User: The target is an ImmA/IrrE family metallo-endopeptidase from Actinomyces.

Target sequence: MRPTMDALLDNAAEQGILVHWVTRMPAGLRGAYHLATRMILLREGMPDRLAVPTLMHELEHARRGDDGHQGGAVEAHINRAVACRLVTPESYRRAEVAVGPHPGALAVELDVARWVVAAYQDMLRVR

Starting nanobody, numbered sequentially along the chain: EVQLVESGGGLVQPGGSLRLSCAASGRISSIHIMGWFRQAPGQEREFVALIDWDSGRTDYSDSAKGRFTISRDNAKNTVYLQMNSLKPEDTGVYFCAAITIDRGIHFYWGQGTQVTVSS

This is the structural model for those sequences.
Amino acid sequence: MRPTMDALLDNAAEQGILVHWVTRMPAGLRGAYHLATRMILLREGMPDRLAVPTLMHELEHARRGDDGHQGGAVEAHINRAVACRLVTPESYRRAEVAVGPHPGALAVELDVARWVVAAYQDMLRVR
Amino acid sequence: EVQLVESGGGLVQPGGSLRLSCAASGRISSIHIMGWFRQAPGQEREFVALIDWDSGRTDYSDSAKGRFTISRDNAKNTVYLQMNSLKPEDTGVYFCAAITIDRGIHFYWGQGTQVTVSS
């Protein structure tokens, strides 16, 4: 169900998208997509639990054909799309019953990054 | 802003070697990555090699692996591309790139240097 890092990298390569890891990024930035060169940059040193959803996020920019910086609404929309691919309604319901609604506890229970849970919960509110 | 000046292109026979150089000036402290792209007539500009400015980690296209080596001299703010075992399909204009990251990715390009591989 959930994509592996290797599968995502293979998918990027099939689309002609270069993925390159960088040592240094501005605070808070984990990844970025550049349309003209079809390049994704990822911050080096992320565990897969964080790297996978980050790469999925940047691949969504690539799918959309985004050029340059996007606003908060677009970023939130992409984050919700990523969350829906990593968390199912069934798994979320079971996790919430087991550990309650707090994103930290849910992230551990669901085995995803905290921001993925937050984006999933945001998706439920936007409906 | 970042300015980039390439040199080292030329005409070479198949199997030959060339070394490209690219000197960076301007706001060089903002550079995260430097690299090389190439463009043949009628084709899109394609990735050749990148080097992380801080760590020296490199990435290569499939066509460059094993034949090309990117390196840097941080004291001179210069990146090099050693191209060995050159083939006619390596012919094109080679562009130096500097990549800065600030809220997004910004590319600065040199004017390019012609590499022609023909018998």

Advisor: All structures and binding outcomes here are predicted rather than measured.

User: What do Ile33Val in CDR1 and Asp54Thr and Ser55Thr in CDR2 do?

Advisor: Predicted affinity is about unchanged, so the starting design remains the baseline. The smaller Val33 still rests against target His20 but no longer reaches Val22 or Leu41. The threonines give up Asp54's salt bridge to target Arg24 and Ser55's hydrogen bond to target Thr23. New contacts, including a hydrogen bond from binder Asp52 to target His20, may compensate.

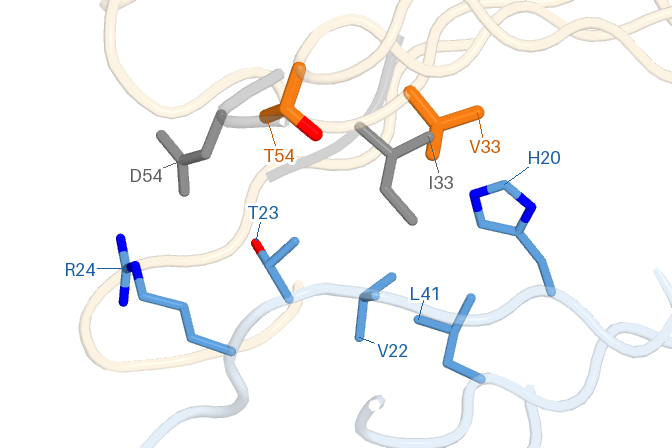
Ile33Val and Asp54Thr near target His20, Val22, Thr23 and Arg24, with old side chains gray, new ones orange and target residues blue. The close-ups each come from a single predicted structure, whose polar contacts are dashed; a bond that most other predictions lack is treated as absent in the text.

User: What about Asp59Glu in CDR2 with Arg103Ser in CDR3?

Advisor: Predicted affinity increases, and both mutations enter the baseline. Glu59 keeps the hydrogen bond and packing with target His20 on a longer side chain. Binder position 103 goes from grazing target His69 to grazing Pro26. Better reach or the removal of a bulky positive residue could help, but this step cannot separate them.

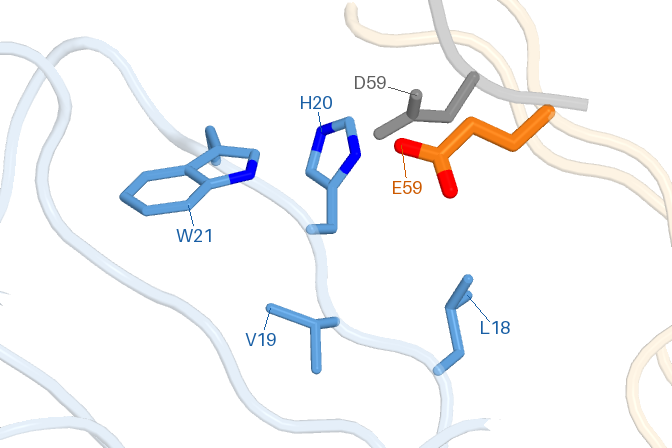
Asp59Glu beside target Leu18, Val19, His20 and Trp21.

User: And Asp52Ser in CDR2 with Ile101Gln in CDR3?

Advisor: Predicted affinity decreases sharply, and the baseline stays. The variant cannot be placed reliably on the target. Beforehand, Asp52 hydrogen-bonds to target His20, while Ile101 lies against target Val22, Met25 and Pro26. A polar glutamine plausibly suits that greasy patch poorly, though either mutation could be responsible.

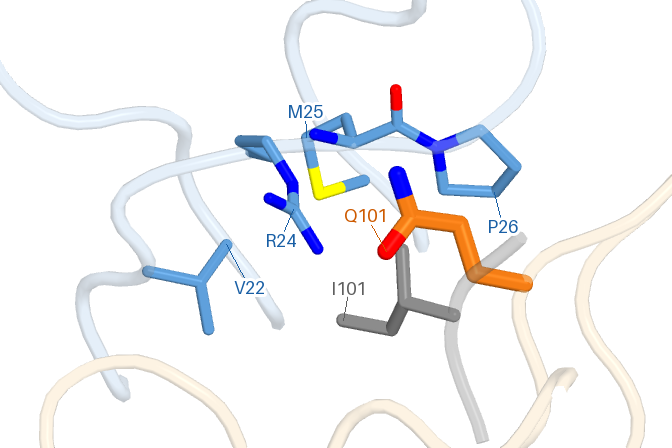
Ile101Gln with target Val22, Arg24, Met25 and Pro26.

User: How do Asp102Glu, Ser103Thr and Phe107Leu, all in CDR3, fare?

Advisor: They bring a large decrease in predicted affinity and are dropped. Binder positions 102 and 103 only brush target Pro26, before and after. Phe107 packs against target His34 and Thr37, whereas Leu107 keeps only Thr37. Losing the aromatic ring against the histidine is a likely cause, although it is not tested alone.

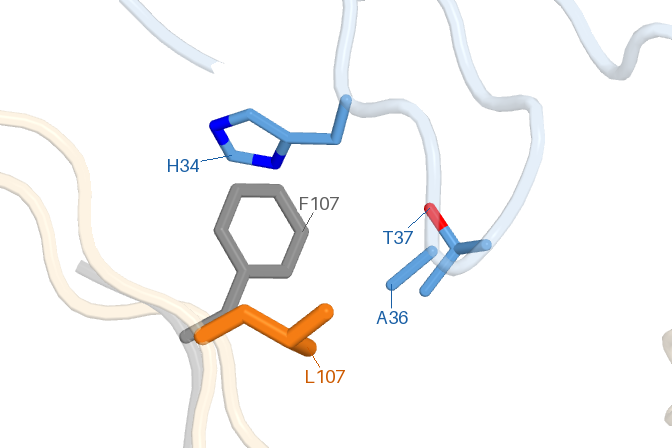
Phe107Leu near target His34, Ala36 and Thr37.

User: What happens with Asp54Gln, plus Ile99Tyr and Gly104Val in CDR3?

Advisor: This step increases predicted affinity and becomes the baseline. Where Ile99 meets only target Met39, Tyr99 lies against His34, Met39 and Leu41 and hydrogen-bonds to His34 and Thr37. Gln54 loses the aspartate's hydrogen bond to target Thr23, and binder position 104 stays peripheral. Tyrosine's ring and hydroxyl offer a tempting explanation, but the gain belongs to the mutations as a group.

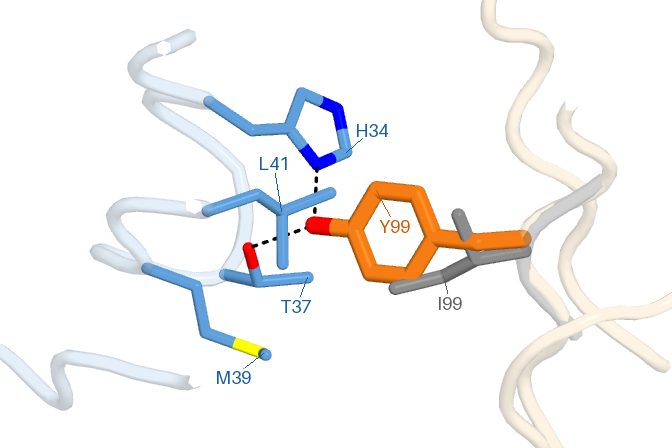
Ile99Tyr among target His34, Thr37, Met39 and Leu41.

User: What comes of Ile33Asp and Ser55Asn, with Thr100Val in CDR3?

Advisor: Predicted affinity holds roughly level, so none is adopted. Asp33 adds a hydrogen bond to target His20, which isoleucine's side chain cannot make, but binder Asp52 loses its own, so the exchange may cancel out. Asn55 comes just within reach of target Thr23, and binder position 100 has no lasting contact either way.

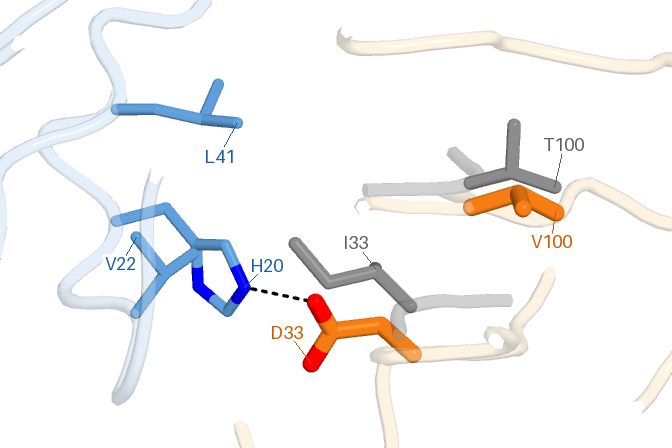
Ile33Asp and Thr100Val with target His20, Val22 and Leu41.

User: And Ile33Pro, Gln54Asp and Glu59Asp?

Advisor: Predicted affinity decreases greatly, leaving the baseline in place. The contacts do not readily explain it: Pro33 and Asp59 still engage target His20, and Asp54 gains a hydrogen bond to target Thr23 and a salt bridge to Arg24. Binder Asp52 does lose His20, and proline might strain the CDR1 backbone.

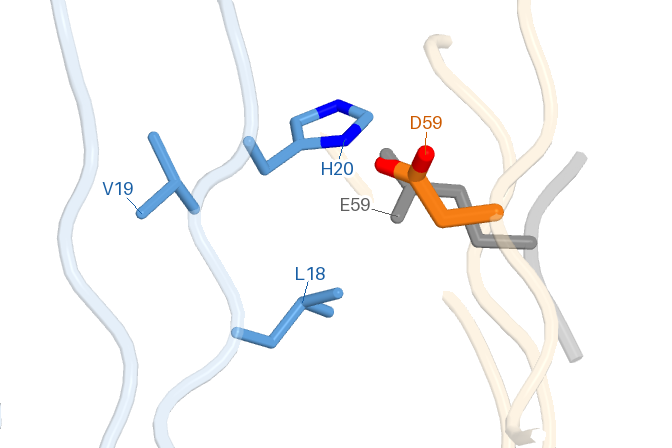
Glu59Asp beside target Leu18, Val19 and His20.

User: What do Ile101Trp and Ile105Met do in CDR3?

Advisor: They decrease predicted affinity and are not kept. Ile101 fits against target Val22 and Met25, with a backbone hydrogen bond to Arg24. Trp101 loses these and meets Pro26 and Leu41 instead. Met105 keeps target Pro26 but trades Met25 for Ala32 and Leu41. Both replacements are hydrophobic, which suggests that shape matters here as well.

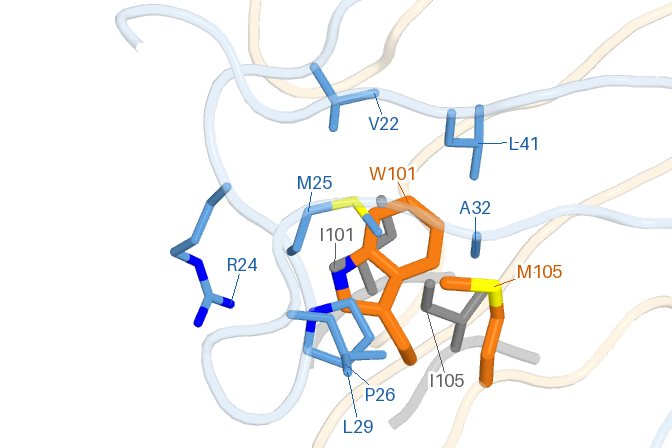
Ile101Trp and Ile105Met among target Val22, Arg24, Met25, Pro26, Ala32 and Leu41.

User: How about Ile33Asp and Ser55Asn together with Tyr99Ile?

Advisor: Predicted affinity increases, making this the baseline. Asp33 hydrogen-bonds to target His20 in place of binder Asp52, and Asn55 skims target Thr23. Binder Ser30 and His32 gain hydrogen bonds to target Arg24 and Thr23, respectively. Ile99 gives up tyrosine's hydrogen bonds and close packing, so those appear dispensable here. The earlier step with Ile33Asp and Ser55Asn gains the same contacts without improving, but it differs at both 99 and 100, and the contacts leave the difference unexplained.

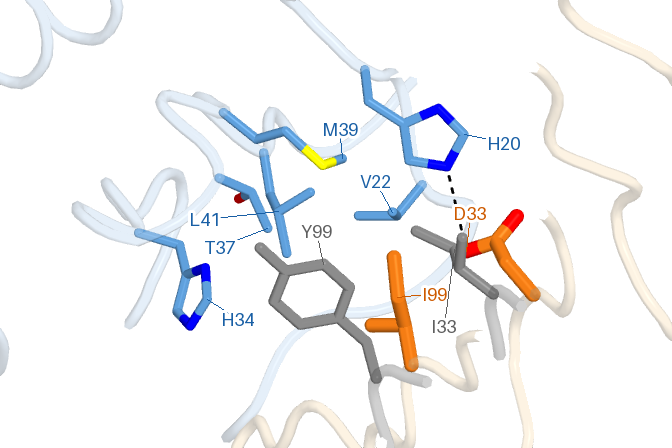
Tyr99Ile and Ile33Asp with target His20, His34, Thr37, Met39 and Leu41.

User: What follows from Asp102Lys, Ile105Met and Phe107Pro?

Advisor: A steep decrease in predicted affinity rules them out, and no dependable binding arrangement emerges. In the baseline, Ile105 covers target Met25, Pro26 and Leu41, and Phe107 covers target His34, Thr37 and Met39. Proline removes the aromatic ring and restricts the backbone, which may disrupt CDR3. Met105 or the charge reversal at peripheral position 102 could also contribute.

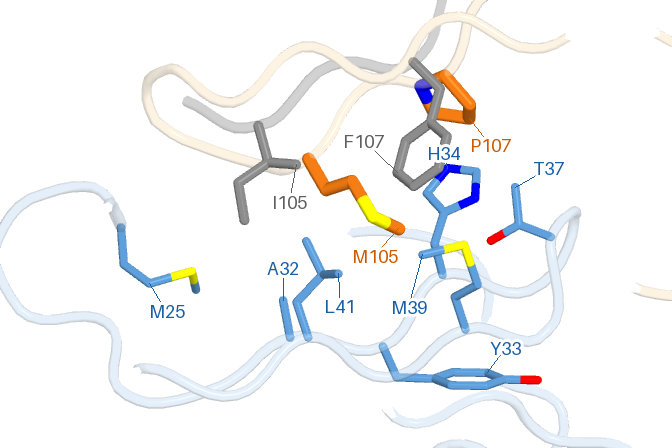
Ile105Met and Phe107Pro near target Met25, His34, Thr37, Met39 and Leu41.

User: And Ser30Asn in CDR1, with Ile101Asp and Phe107Leu?

Advisor: Predicted affinity again decreases heavily, so the baseline stands. The variant's position on the target is uncertain. Ser30 bonds to target Arg24 through its backbone, which asparagine could in principle preserve. Likelier costs are Asp101's charge facing target Val22, Met25 and Pro26, and the loss of binder Phe107's ring.

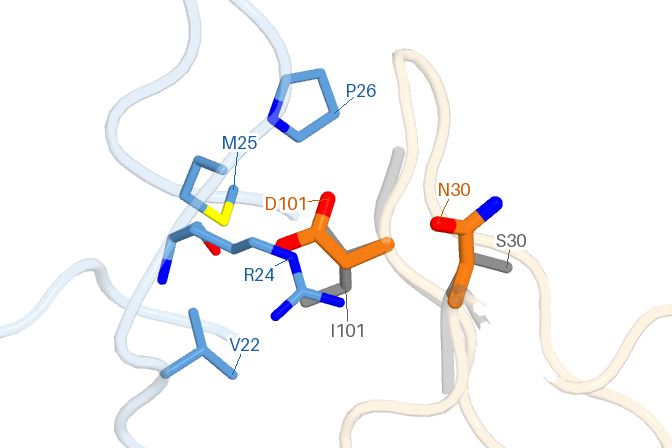
Ile101Asp and Ser30Asn, laid onto the earlier design's pose, near target Val22, Arg24, Met25 and Pro26.

User: What about Arg57Glu in CDR2 with Asp102Leu?

Advisor: The pair strongly decreases predicted affinity and is discarded. Arg57 forms a salt bridge with target Glu44 and a hydrogen bond to the backbone of target Trp21. Glu57 loses both and puts a negative charge beside Glu44. Binder position 102 still only grazes target Pro26, so turning attraction into repulsion is the probable cause.

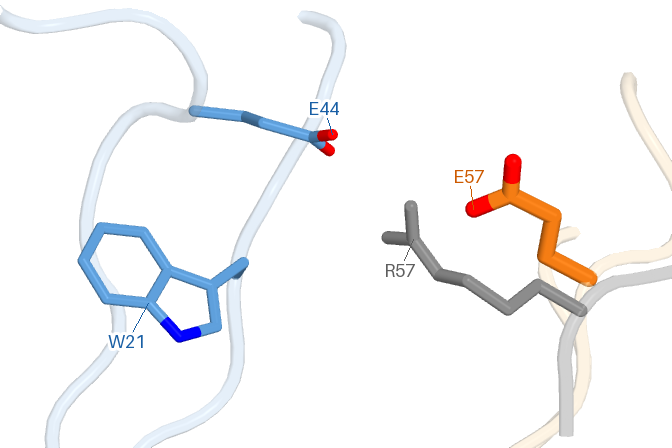
Arg57Glu beside target Trp21 and Glu44.

User: How do Ser30Gly, Asp33Glu and Ile105Lys turn out?

Advisor: The decrease in predicted affinity is large, and none is retained. With no trustworthy model of this complex, only the old contacts offer clues. Lys105 would bring charge to the nonpolar target residues Met25, Pro26 and Leu41. Gly30 might loosen the backbone that bonds to target Arg24, while Glu33 lengthens a partner of target His20.

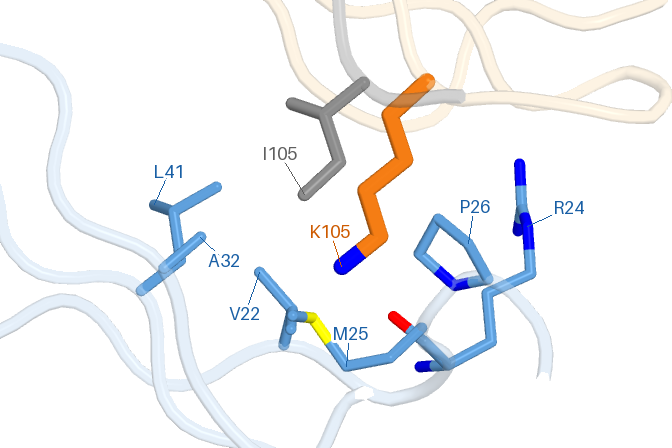
Ile105Lys, laid onto the earlier design's pose, near target Met25, Pro26, Ala32 and Leu41.

User: What is the effect of Asp33Glu, Asn55Arg and Arg57Ile?

Advisor: Predicted affinity decreases, and the baseline is unchanged. Glu33 preserves the contacts with target His20. Ile57 loses hold of target Trp21 and Glu44, while Arg55 takes over the Glu44 salt bridge and leans on target Thr23. The Trp21 backbone bond is not replaced, so the relocated arginine may be an incomplete substitute.

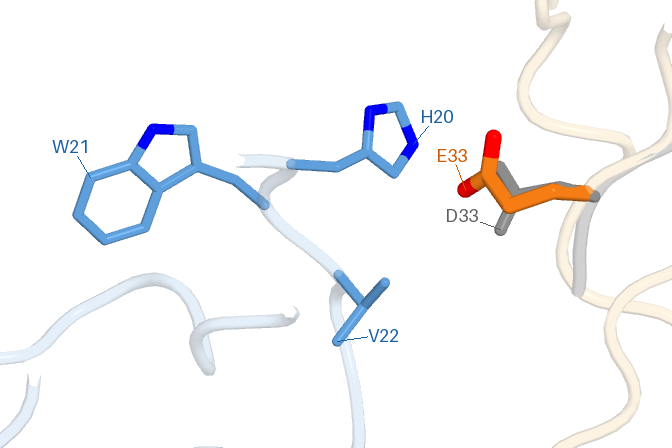
Asp33Glu beside target His20, Trp21 and Val22.

User: And Leu50Ile in CDR2 with Ser103Gly?

Advisor: These also decrease predicted affinity and are left out. Ile50 contacts target His20 as leucine does, and Gly103 stays at the fringe near target Pro26. Elsewhere, binder Phe37 and Phe107 lose target Met39, while binder Ile99 gains Met39 and Leu41. Altered branching or a looser loop might shift the packing, but the cause is unclear.

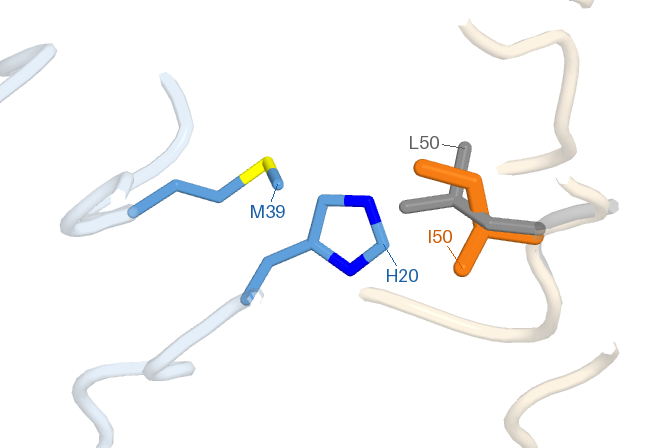
Leu50Ile with target His20 and Met39.

User: What do Arg57Tyr, Ile101Tyr and Phe107Tyr give?

Advisor: Predicted affinity decreases severely, with no reliable fit to the target, so the baseline remains. Tyr57 cannot replace the salt bridge to target Glu44. Tyr101 may be too bulky for isoleucine's place by target Val22 and Met25, and Tyr107 adds a hydroxyl to the ring facing target His34, Thr37 and Met39. Their separate effects are unknown.

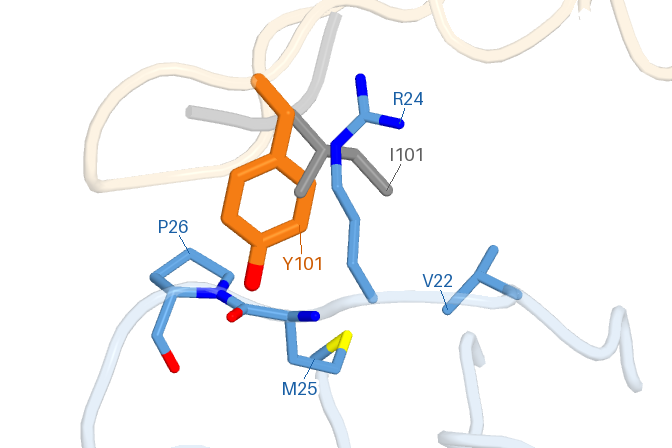
Ile101Tyr, laid onto the earlier design's pose, near target Val22, Arg24, Met25 and Pro26.

User: Which design is best overall, and what does this target want?

Advisor: The best carries Ile33Asp, Asp54Gln, Ser55Asn, Asp59Glu, Arg103Ser and Gly104Val, with a large increase in predicted affinity over the start and a confidently modelled interface.

Its sequence: EVQLVESGGGLVQPGGSLRLSCAASGRISSIHDMGWFRQAPGQEREFVALIDWQNGRTEYSDSAKGRFTISRDNAKNTVYLQMNSLKPEDTGVYFCAAITIDSVIHFYWGQGTQVTVSS

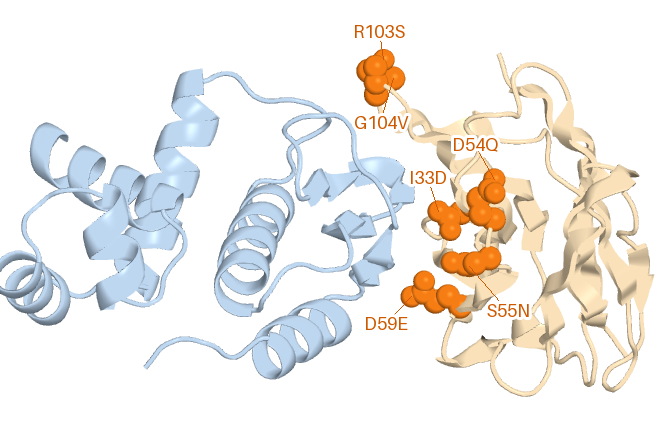
The whole complex, with the target pale blue, the binder pale orange and side chains that differ from the start as orange spheres.

In the binder's CDR3, the predictions favor branched hydrophobic Ile101 and Ile105 over the patch formed by target Val22, Met25, Pro26 and Leu41, and aromatic Phe107 against target His34, Thr37 and Met39. Framework aromatics extend this surface, with Phe37 and Trp109 on target Thr37 and Phe47 on target Leu18.

For polar contacts, they favor positive Arg57 facing target Glu44 and the Trp21 backbone, and acidic Asp33 and Glu59 hydrogen-bonding to target His20, with binder Leu50 packed alongside. The binder's Ser30 backbone holds target Arg24, and His32 bonds to target Thr23.

Because the mutations come in groups, the cautions are inferences. The predictions favor avoiding polar, charged or oversized side chains at binder positions 101 and 105, replacement of Phe107 or Arg57, proline at 33, and negative charge beside target Glu44.